Minibinder contacts with the AMP-binding enzyme of Kutzneria buriramensis

The surface covered by the binder was a largely nonpolar patch of helices on the Kutzneria buriramensis AMP-binding enzyme, bordered by its N-terminal segment, a short strand and several loops. All structures and binding outcomes described here were calculated, and none was measured.

Target sequence: MSVALKIPSVLTMLRLTAQRYPKIVAVKDTYRKLTYESLLDEVRRLASYLRDLGVRPGTLVASCLPRGVAAVVTQAAVFTAGAVHVPIDADHPDELVSRLLDGVNARYLVVERERRVIGDVRQIAFGAPGIDESSPDEA

Starting binder, 73 residues: MEEEEMSFDELVELPLDIIEAMHKKNIKEAEELLEKLEKYAKKHAFNSEDAKRAYELISFLKEMVDQPMRFNQ

Folding the sequences together gives this model.
Amino acid sequence: MSVALKIPSVLTMLRLTAQRYPKIVAVKDTYRKLTYESLLDEVRRLASYLRDLGVRPGTLVASCLPRGVAAVVTQAAVFTAGAVHVPIDADHPDELVSRLLDGVNARYLVVERERRVIGDVRQIAFGAPGIDESSPDEA
Amino acid sequence: MEEEEMSFDELVELPLDIIEAMHKKNIKEAEELLEKLEKYAKKHAFNSEDAKRAYELISFLKEMVDQPMRFNQ
């Protein structure tokens, strides 16, 4: 029989919103703004990149980002990849960031610029050329 | 005390209603609807998958509501 739809996922909500309001600005900060269609595209690209790096359902992915476009895209992308989002306040000094990452055993950290953290942590630069330039043509 | 029961269709529409309130710059309405969704999800998430989905959606919508307000001054 029918499968009752449950509370929609973030990705599903974004798809519906982008279908209805593709050109409306969804999020902006002092550097960028994204429409819903652009937000959906950025979320899909980052989620795909995370999975390519080995992120799987249940994987912890931390972020250390100020509020704004990068934070919104990253949160939704981590959810879309099926991972667990661990937001870390970008204002924390690197030493505290390292201790928080170690405390939860997170091995992925999304940042706007590289942090000096200790341990086996893959840092992902939001907006780095590798994310934007390598993804679109290899699908 | 009245109990508010939301149908599945209302649950799907509530996030979109929050988005529409944001577009109309009715931030108070967006926040009120978000609280309604949060209260409903807290009472009615019966399994870990539902709870995770609700947590993620509510967290994302809170982030969205905060972003427009910070940069619309």

The binder's first helix lay along target M13, L16 and Y36. Its third helix crossed target V10, M13, V72 and F79, and its C-terminal loop reached target V27, K28 and R67. Each trial applied edits to the working design, the best binder so far, and was compared with it. Edits always name binder residues.

The first trial, E63L+R70Y, was predicted to boost binding. In the third helix, L63 kept the glutamate's contact with target V72 and also reached Q75. In the tail, R70 had sat against the like charge of target R67, whereas Y70 hydrogen-bonded to the backbone of target A26. Removing that repulsion and placing a nonpolar side chain beside a valine could both have helped. The pair entered the working design.

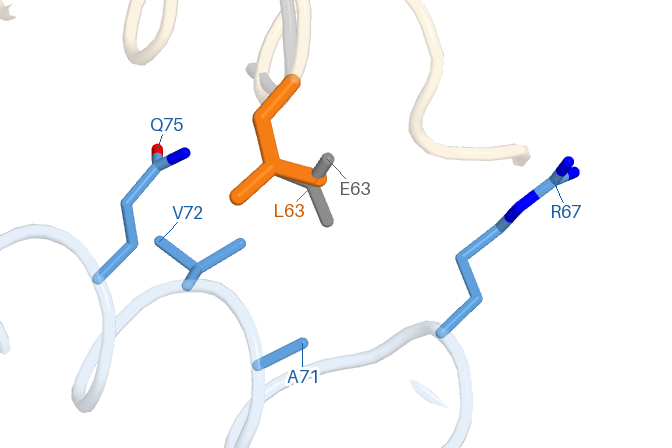
E63L with target R67, A71, V72 and Q75, showing the old side chain in gray, the new one in orange and target residues in blue. These views use one predicted model apiece and draw its polar contacts as dashes; only those that persist from model to model count as bonds in the text.

With E56F+L57H, predicted binding was greatly reduced. Both edits lay in the third helix. F56 touched target F79, as the glutamate had. H57 remained against target V10 and M13 but exchanged nonpolar contact with P8 for a hydrogen bond to its backbone. A polar ring may have been a poor substitute for leucine among these greasy side chains. The edits were dropped.

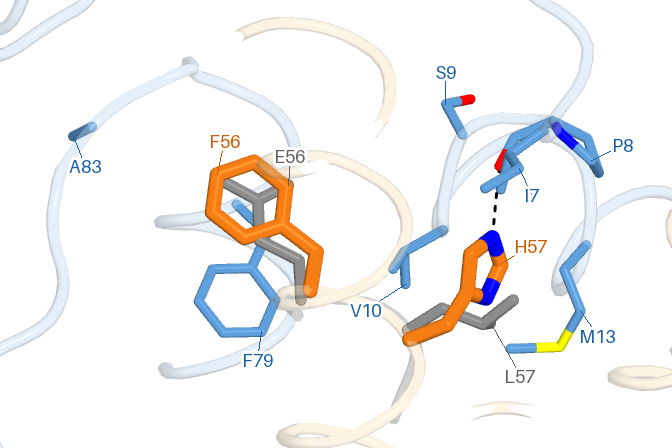
L57H and E56F with target I7, P8, S9, V10, M13, F79 and A83.

R53N+E56Q left predicted binding essentially unchanged. N53, in the third helix, preserved the arginine's hydrogen bond to the backbone of target I7 and also touched P8 and S9, while Q56 stayed against target F79. Neither charge appeared necessary for these contacts. The working design stayed as it was.

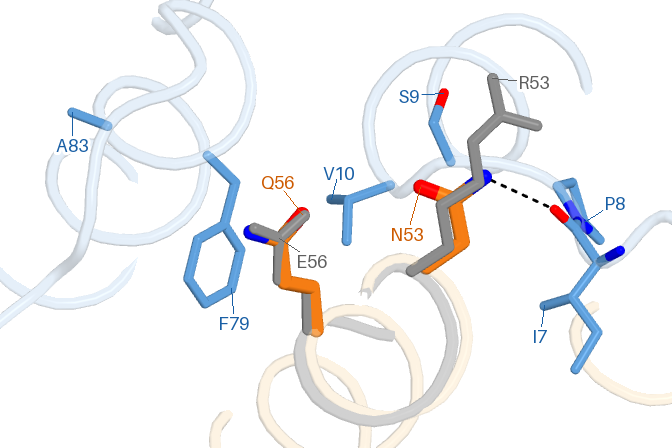
R53N and E56Q beside target I7, P8, S9, V10, F79 and A83.

V12I+E56Q+P68L made no appreciable difference to predicted binding and was set aside. In the first helix, I12 rested against target P8, which the valine had only grazed. Q56 again met target F79, and L68 in the tail lost the proline's faint contact with target R67. Small gains and losses nearby may have offset one another.

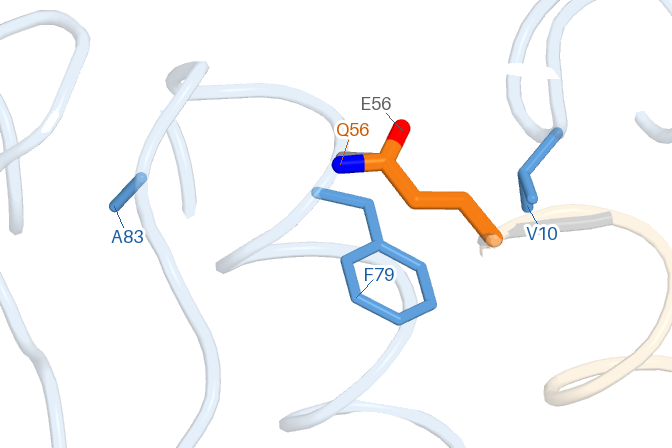
E56Q near target V10, F79 and A83.

E20I+E56W+F60D was predicted to diminish binding sharply and was rejected. The complex could not be modelled reliably, so the new contacts were unknown. Previously, binder E20 had formed a salt bridge with target R20 and a hydrogen bond with Y21, and E56 had touched F79. Binder F60 had nestled among target V10, M13, L14, V72 and A76. Putting a carboxylate in that hydrophobic pocket was the likeliest problem, although the other edits could have contributed.

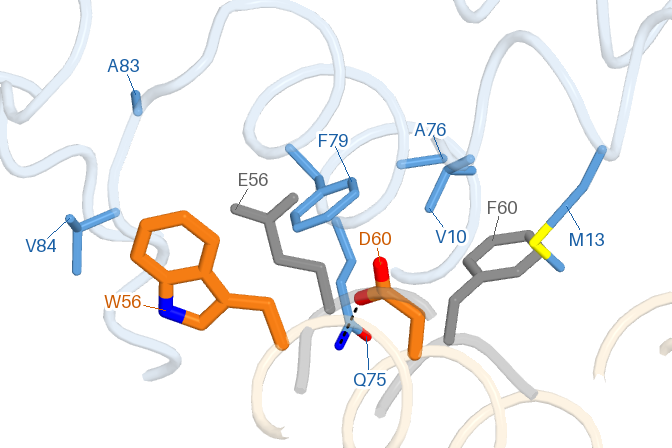
F60D and E56W with target V10, M13, Q75, A76, F79, A83 and V84.

For L11E+L61R, predicted binding fell steeply, and neither edit was retained. E11 in the first helix still touched target L5, but now set a charge against it. R61 in the third helix had no stable partner, where leucine had brushed target M13. Binder L16 and E20 also lost contact with target L16 and Y21, respectively. The direct changes hardly explained so large a drop; the two leucines may have supported the binder's own fold.

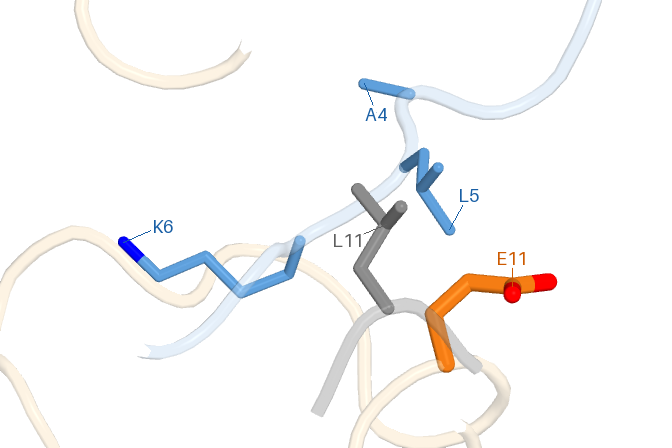
L11E near target A4, L5 and K6, with the old binder superimposed on the new pose.

D50L+Q67N was predicted to diminish binding and was discarded. L50, in the third helix, met target V3 and I7, where aspartate had only skimmed the N-terminal segment. In the tail, Q67 had touched target V27 and V72 and hydrogen-bonded to the G68 backbone. The shorter N67 bonded to the backbone of target K28 instead. The loss of glutamine's reach may have outweighed the new nonpolar contacts.

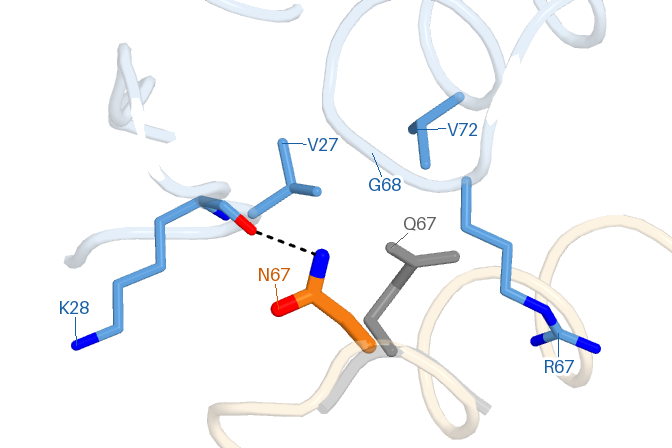
Q67N among target V27, K28, R67, G68 and V72.

Predicted binding was much reduced by F8Y+F60R, which was also dropped. No dependable binding arrangement emerged. Binder F8, in the first helix, had lain against target K6, and tyrosine added only a hydroxyl to it. R60 put a long, charged side chain in place of the ring that filled the hydrophobic pocket, making it the more plausible cause.

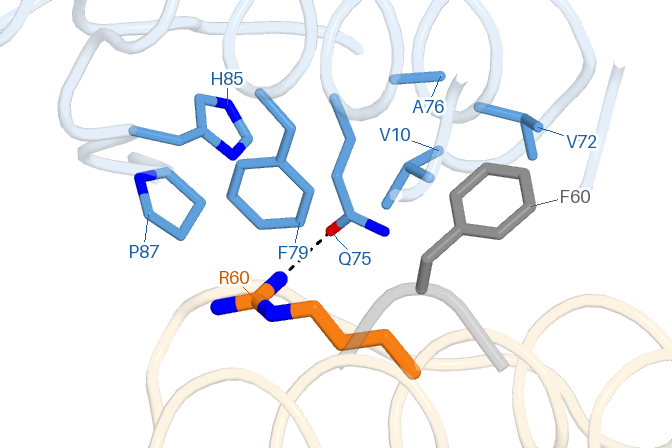
F60R with target V10, V72, Q75, A76, F79, H85 and P87.

F8Y+E56F left predicted binding about level and was not adopted. Y8 maintained contact with target K6, while F56 touched target G82 as well as F79. Binder Q67 lost its hydrogen bond to target G68 without evident cost. Since both edits were tolerated here, their earlier partners, F60R and L57H, became the stronger suspects for those large losses.

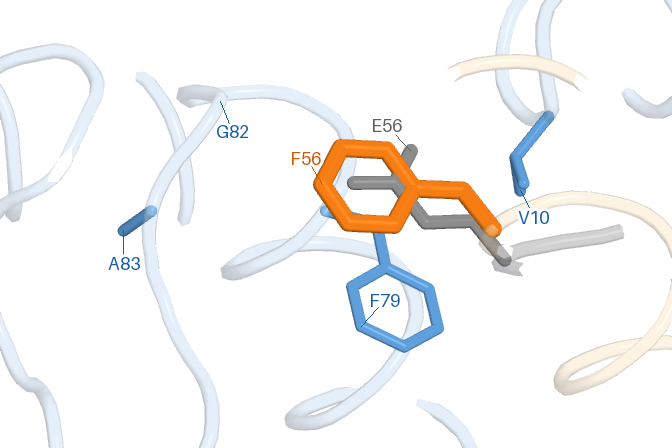
E56F alongside target V10, F79, G82 and A83.

With E56T+D66W, predicted binding was again effectively unchanged. The small T56 still reached target F79. At the end of the third helix, W66 gave up the aspartate's salt bridge with target R67 and found no lasting replacement. That bridge seemed dispensable, though a new hydrogen bond from binder Q67 to the target A26 backbone may have compensated. Neither edit was carried forward.

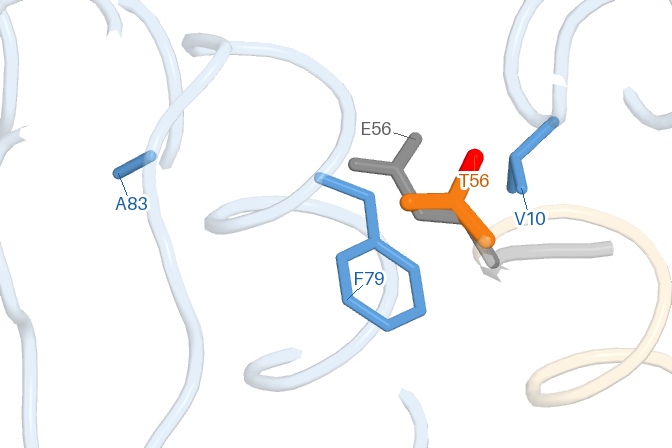
E56T next to target V10, F79 and A83.

F60M+Q67Y reduced predicted binding and was rejected. M60 retained target V10, V72 and A76 and added Q75, but no longer reached M13 or L14, suggesting that methionine filled the pocket less fully. Y67 lost all of the glutamine's contacts and merely brushed target R67. Binder M64 also came away from target A26 and V72. Either edit could have been responsible.

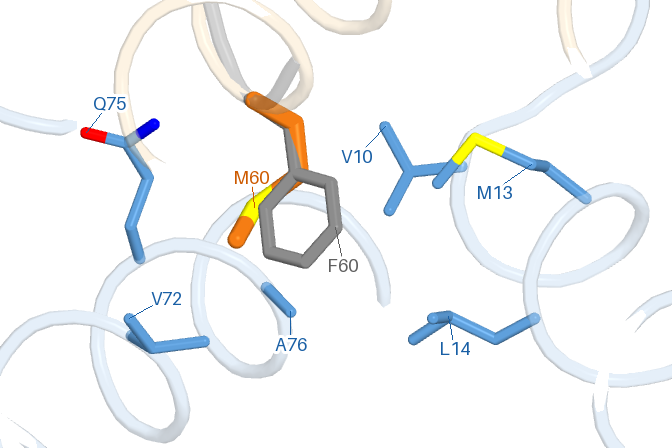
F60M among target V10, M13, L14, V72, Q75 and A76.

With F8Y+E56Q+F71E, predicted binding was improved. Y8 and Q56 kept the existing contacts with target K6 and F79. In the tail, F71 had lacked a consistent partner, whereas E71 formed a salt bridge with target R67. That charge pairing was the most plausible source of the gain, though it was not tested alone. Binder V12 settled against target P8, while binder E20 lost its links to target R20 and Y21. All three edits joined the working design.

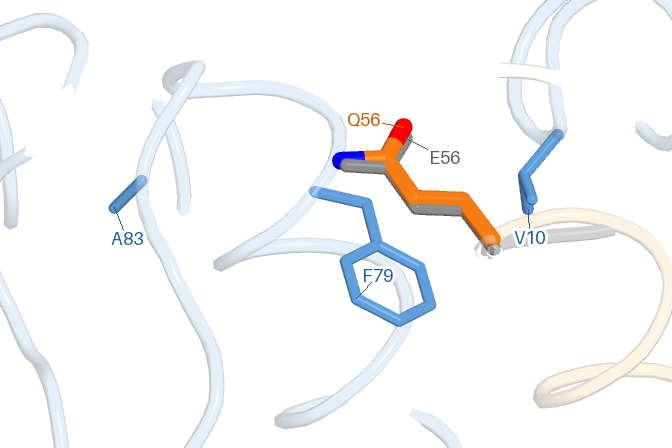
E56Q with target V10, F79 and A83.

E13I+L63R was predicted to diminish binding and was not kept. In the first helix, I13 surrendered the glutamate's salt bridge with target R20 and made no stable contact. R63 retained target V72 and Q75, reached A71 and hydrogen-bonded to Q75, but binder Q67 lost its hold on target G68 and V72. The missing bridge, or a positive charge beside V72, may have cost more than the added contacts supplied.

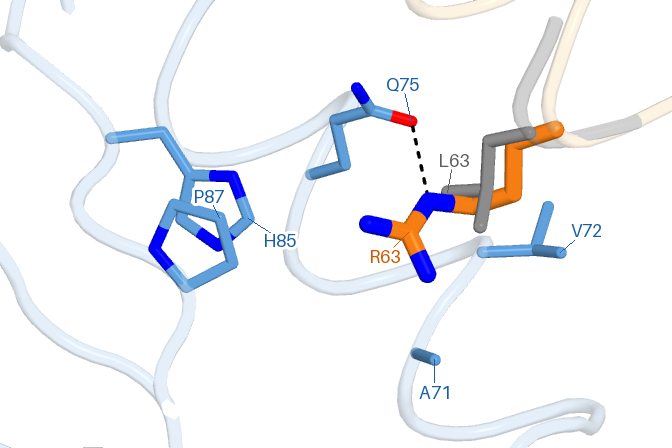
L63R near target A71, V72, Q75, H85 and P87.

L16I+Q56D+L61Y produced no clear change in predicted binding and was set aside. At position 16 in the first helix, contact shifted from target T17 to M13 and R20. D56 stayed by target F79, and Y61 lightly touched target M13 and T17. The tolerance of tyrosine suggested that position 61 could accept a large uncharged group more readily than arginine.

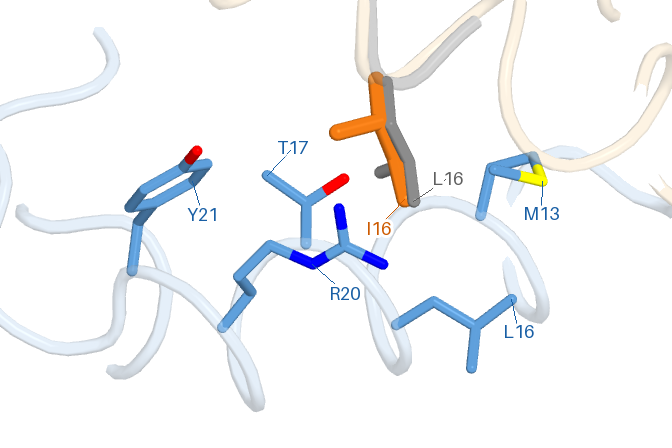
L16I with target M13, L16, T17, R20 and Y21.

For E13D+I19V, predicted binding was reduced, and the pair was discarded. V19, in the first helix, kept contact with target Y36 and added T17. D13 preserved the negative charge but lost the salt bridge to target R20, probably because it was too short. Both trials that replaced E13 thus broke this bridge and fared worse, though both also carried a second edit and separated binder V12 from target P8.

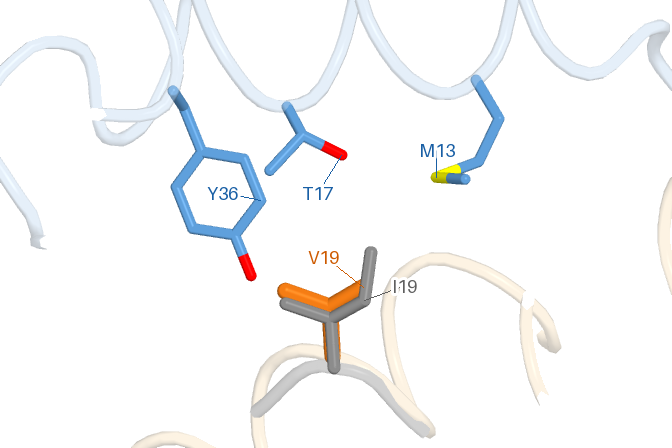
I19V beside target M13, T17 and Y36.

L16H+D50Y was predicted to diminish binding and was dropped. Binder H16 touched target L16 and R20 in addition to T17, and Y50 moved from the aspartate's partner, target L5, to V3, A4 and I7. Meanwhile, binder V12 lost target P8 and binder M64 lost Y36. The contacts gave no clear explanation, but as with D50L, broader coverage of the target's N-terminus brought no net benefit.

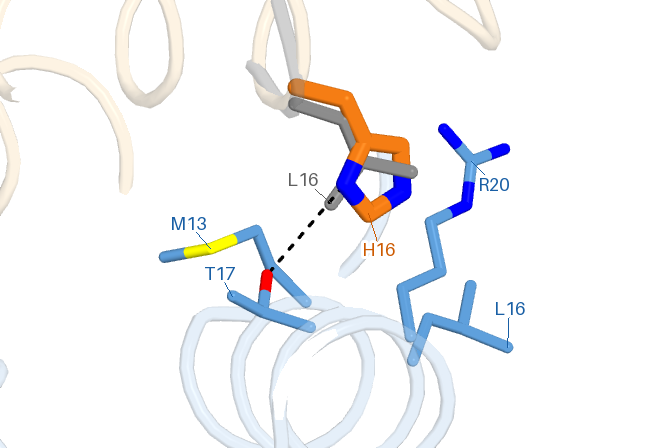
L16H with target M13, L16, T17 and R20.

E5I+V12T left predicted binding much the same and was not adopted. I5, in the binder's opening loop, lost the salt bridge to target K6, and T12 only grazed target P8 and L16, where valine had sat snugly. Binder E20 regained its hydrogen bond to target Y21, which may have offset these peripheral losses.

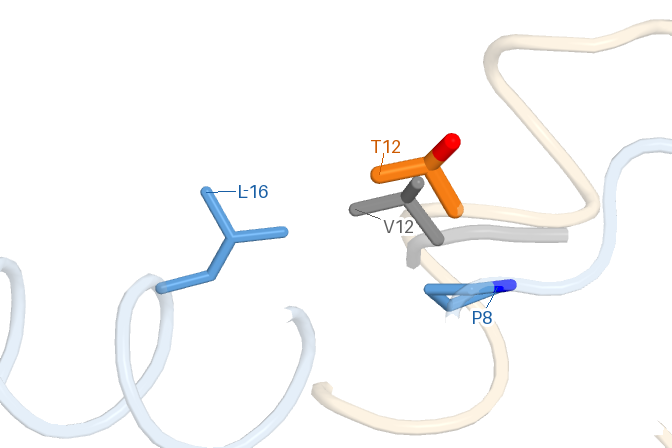
V12T near target P8 and L16.

P15V+H23N was predicted to boost binding, and both first-helix edits were kept. V15 sat against target M13, which proline had scarcely reached. N23 reproduced the histidine's contacts with target I24 and Y36, including the hydrogen bond to Y36, and binder I19 gained contact with target Y21. Valine may have helped by covering M13 or by restoring a backbone amide hydrogen to the helix, but its effect was not separated from that of N23.

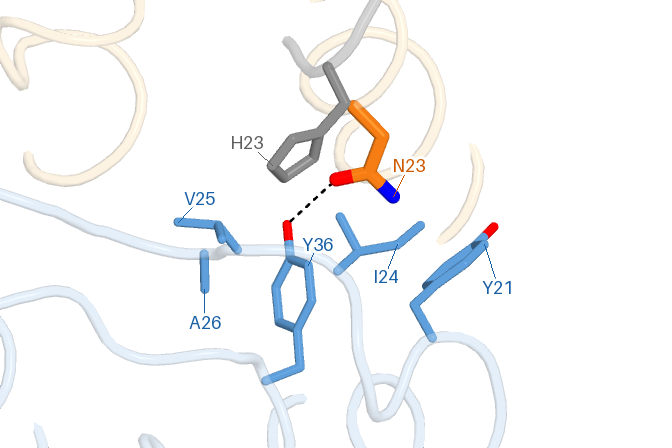
H23N with target Y21, I24, V25, A26 and Y36.

That last working design was the best overall, carrying F8Y+P15V+H23N+E56Q+E63L+R70Y+F71E. Its predicted binding was far better than that of the starting binder, and its interface was modelled with confidence.

Final binder: MEEEEMSYDELVELVLDIIEAMNKKNIKEAEELLEKLEKYAKKHAFNSEDAKRAYQLISFLKLMVDQPMYENQ

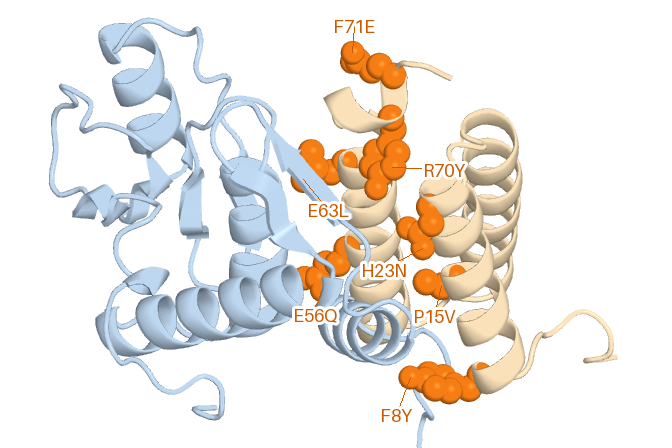
The whole final complex, with the target in pale blue, the binder in pale orange and side chains differing from the start as orange spheres.

On this target, the predictions favored a nonpolar centre: phenylalanine at binder position 60 in the pocket formed by target V10, M13, L14, V72 and A76, with binder L57 alongside. Binder L63 and M64 covered target V72, and binder V15 met M13. Around that centre, the favored design placed binder I19 and N23 against target Y36, offered target backbone hydrogen bonds through binder R53, Q67 and Y70, and faced target R67 with an acidic E71. Glutamate at binder position 13 also seemed worth keeping, although its bridge to target R20 was not among the final contacts. Position 56 tolerated acidic, polar and aromatic side chains.

The predictions argued against charges at binder position 60, histidine at 57, the L11E+L61R pair and a positive charge next to target R67. Replacing binder Q67 or placing a bulky hydrophobic residue at position 50 also accompanied weaker predicted binding. Because every trial combined edits, these preferences for individual positions remained inferences.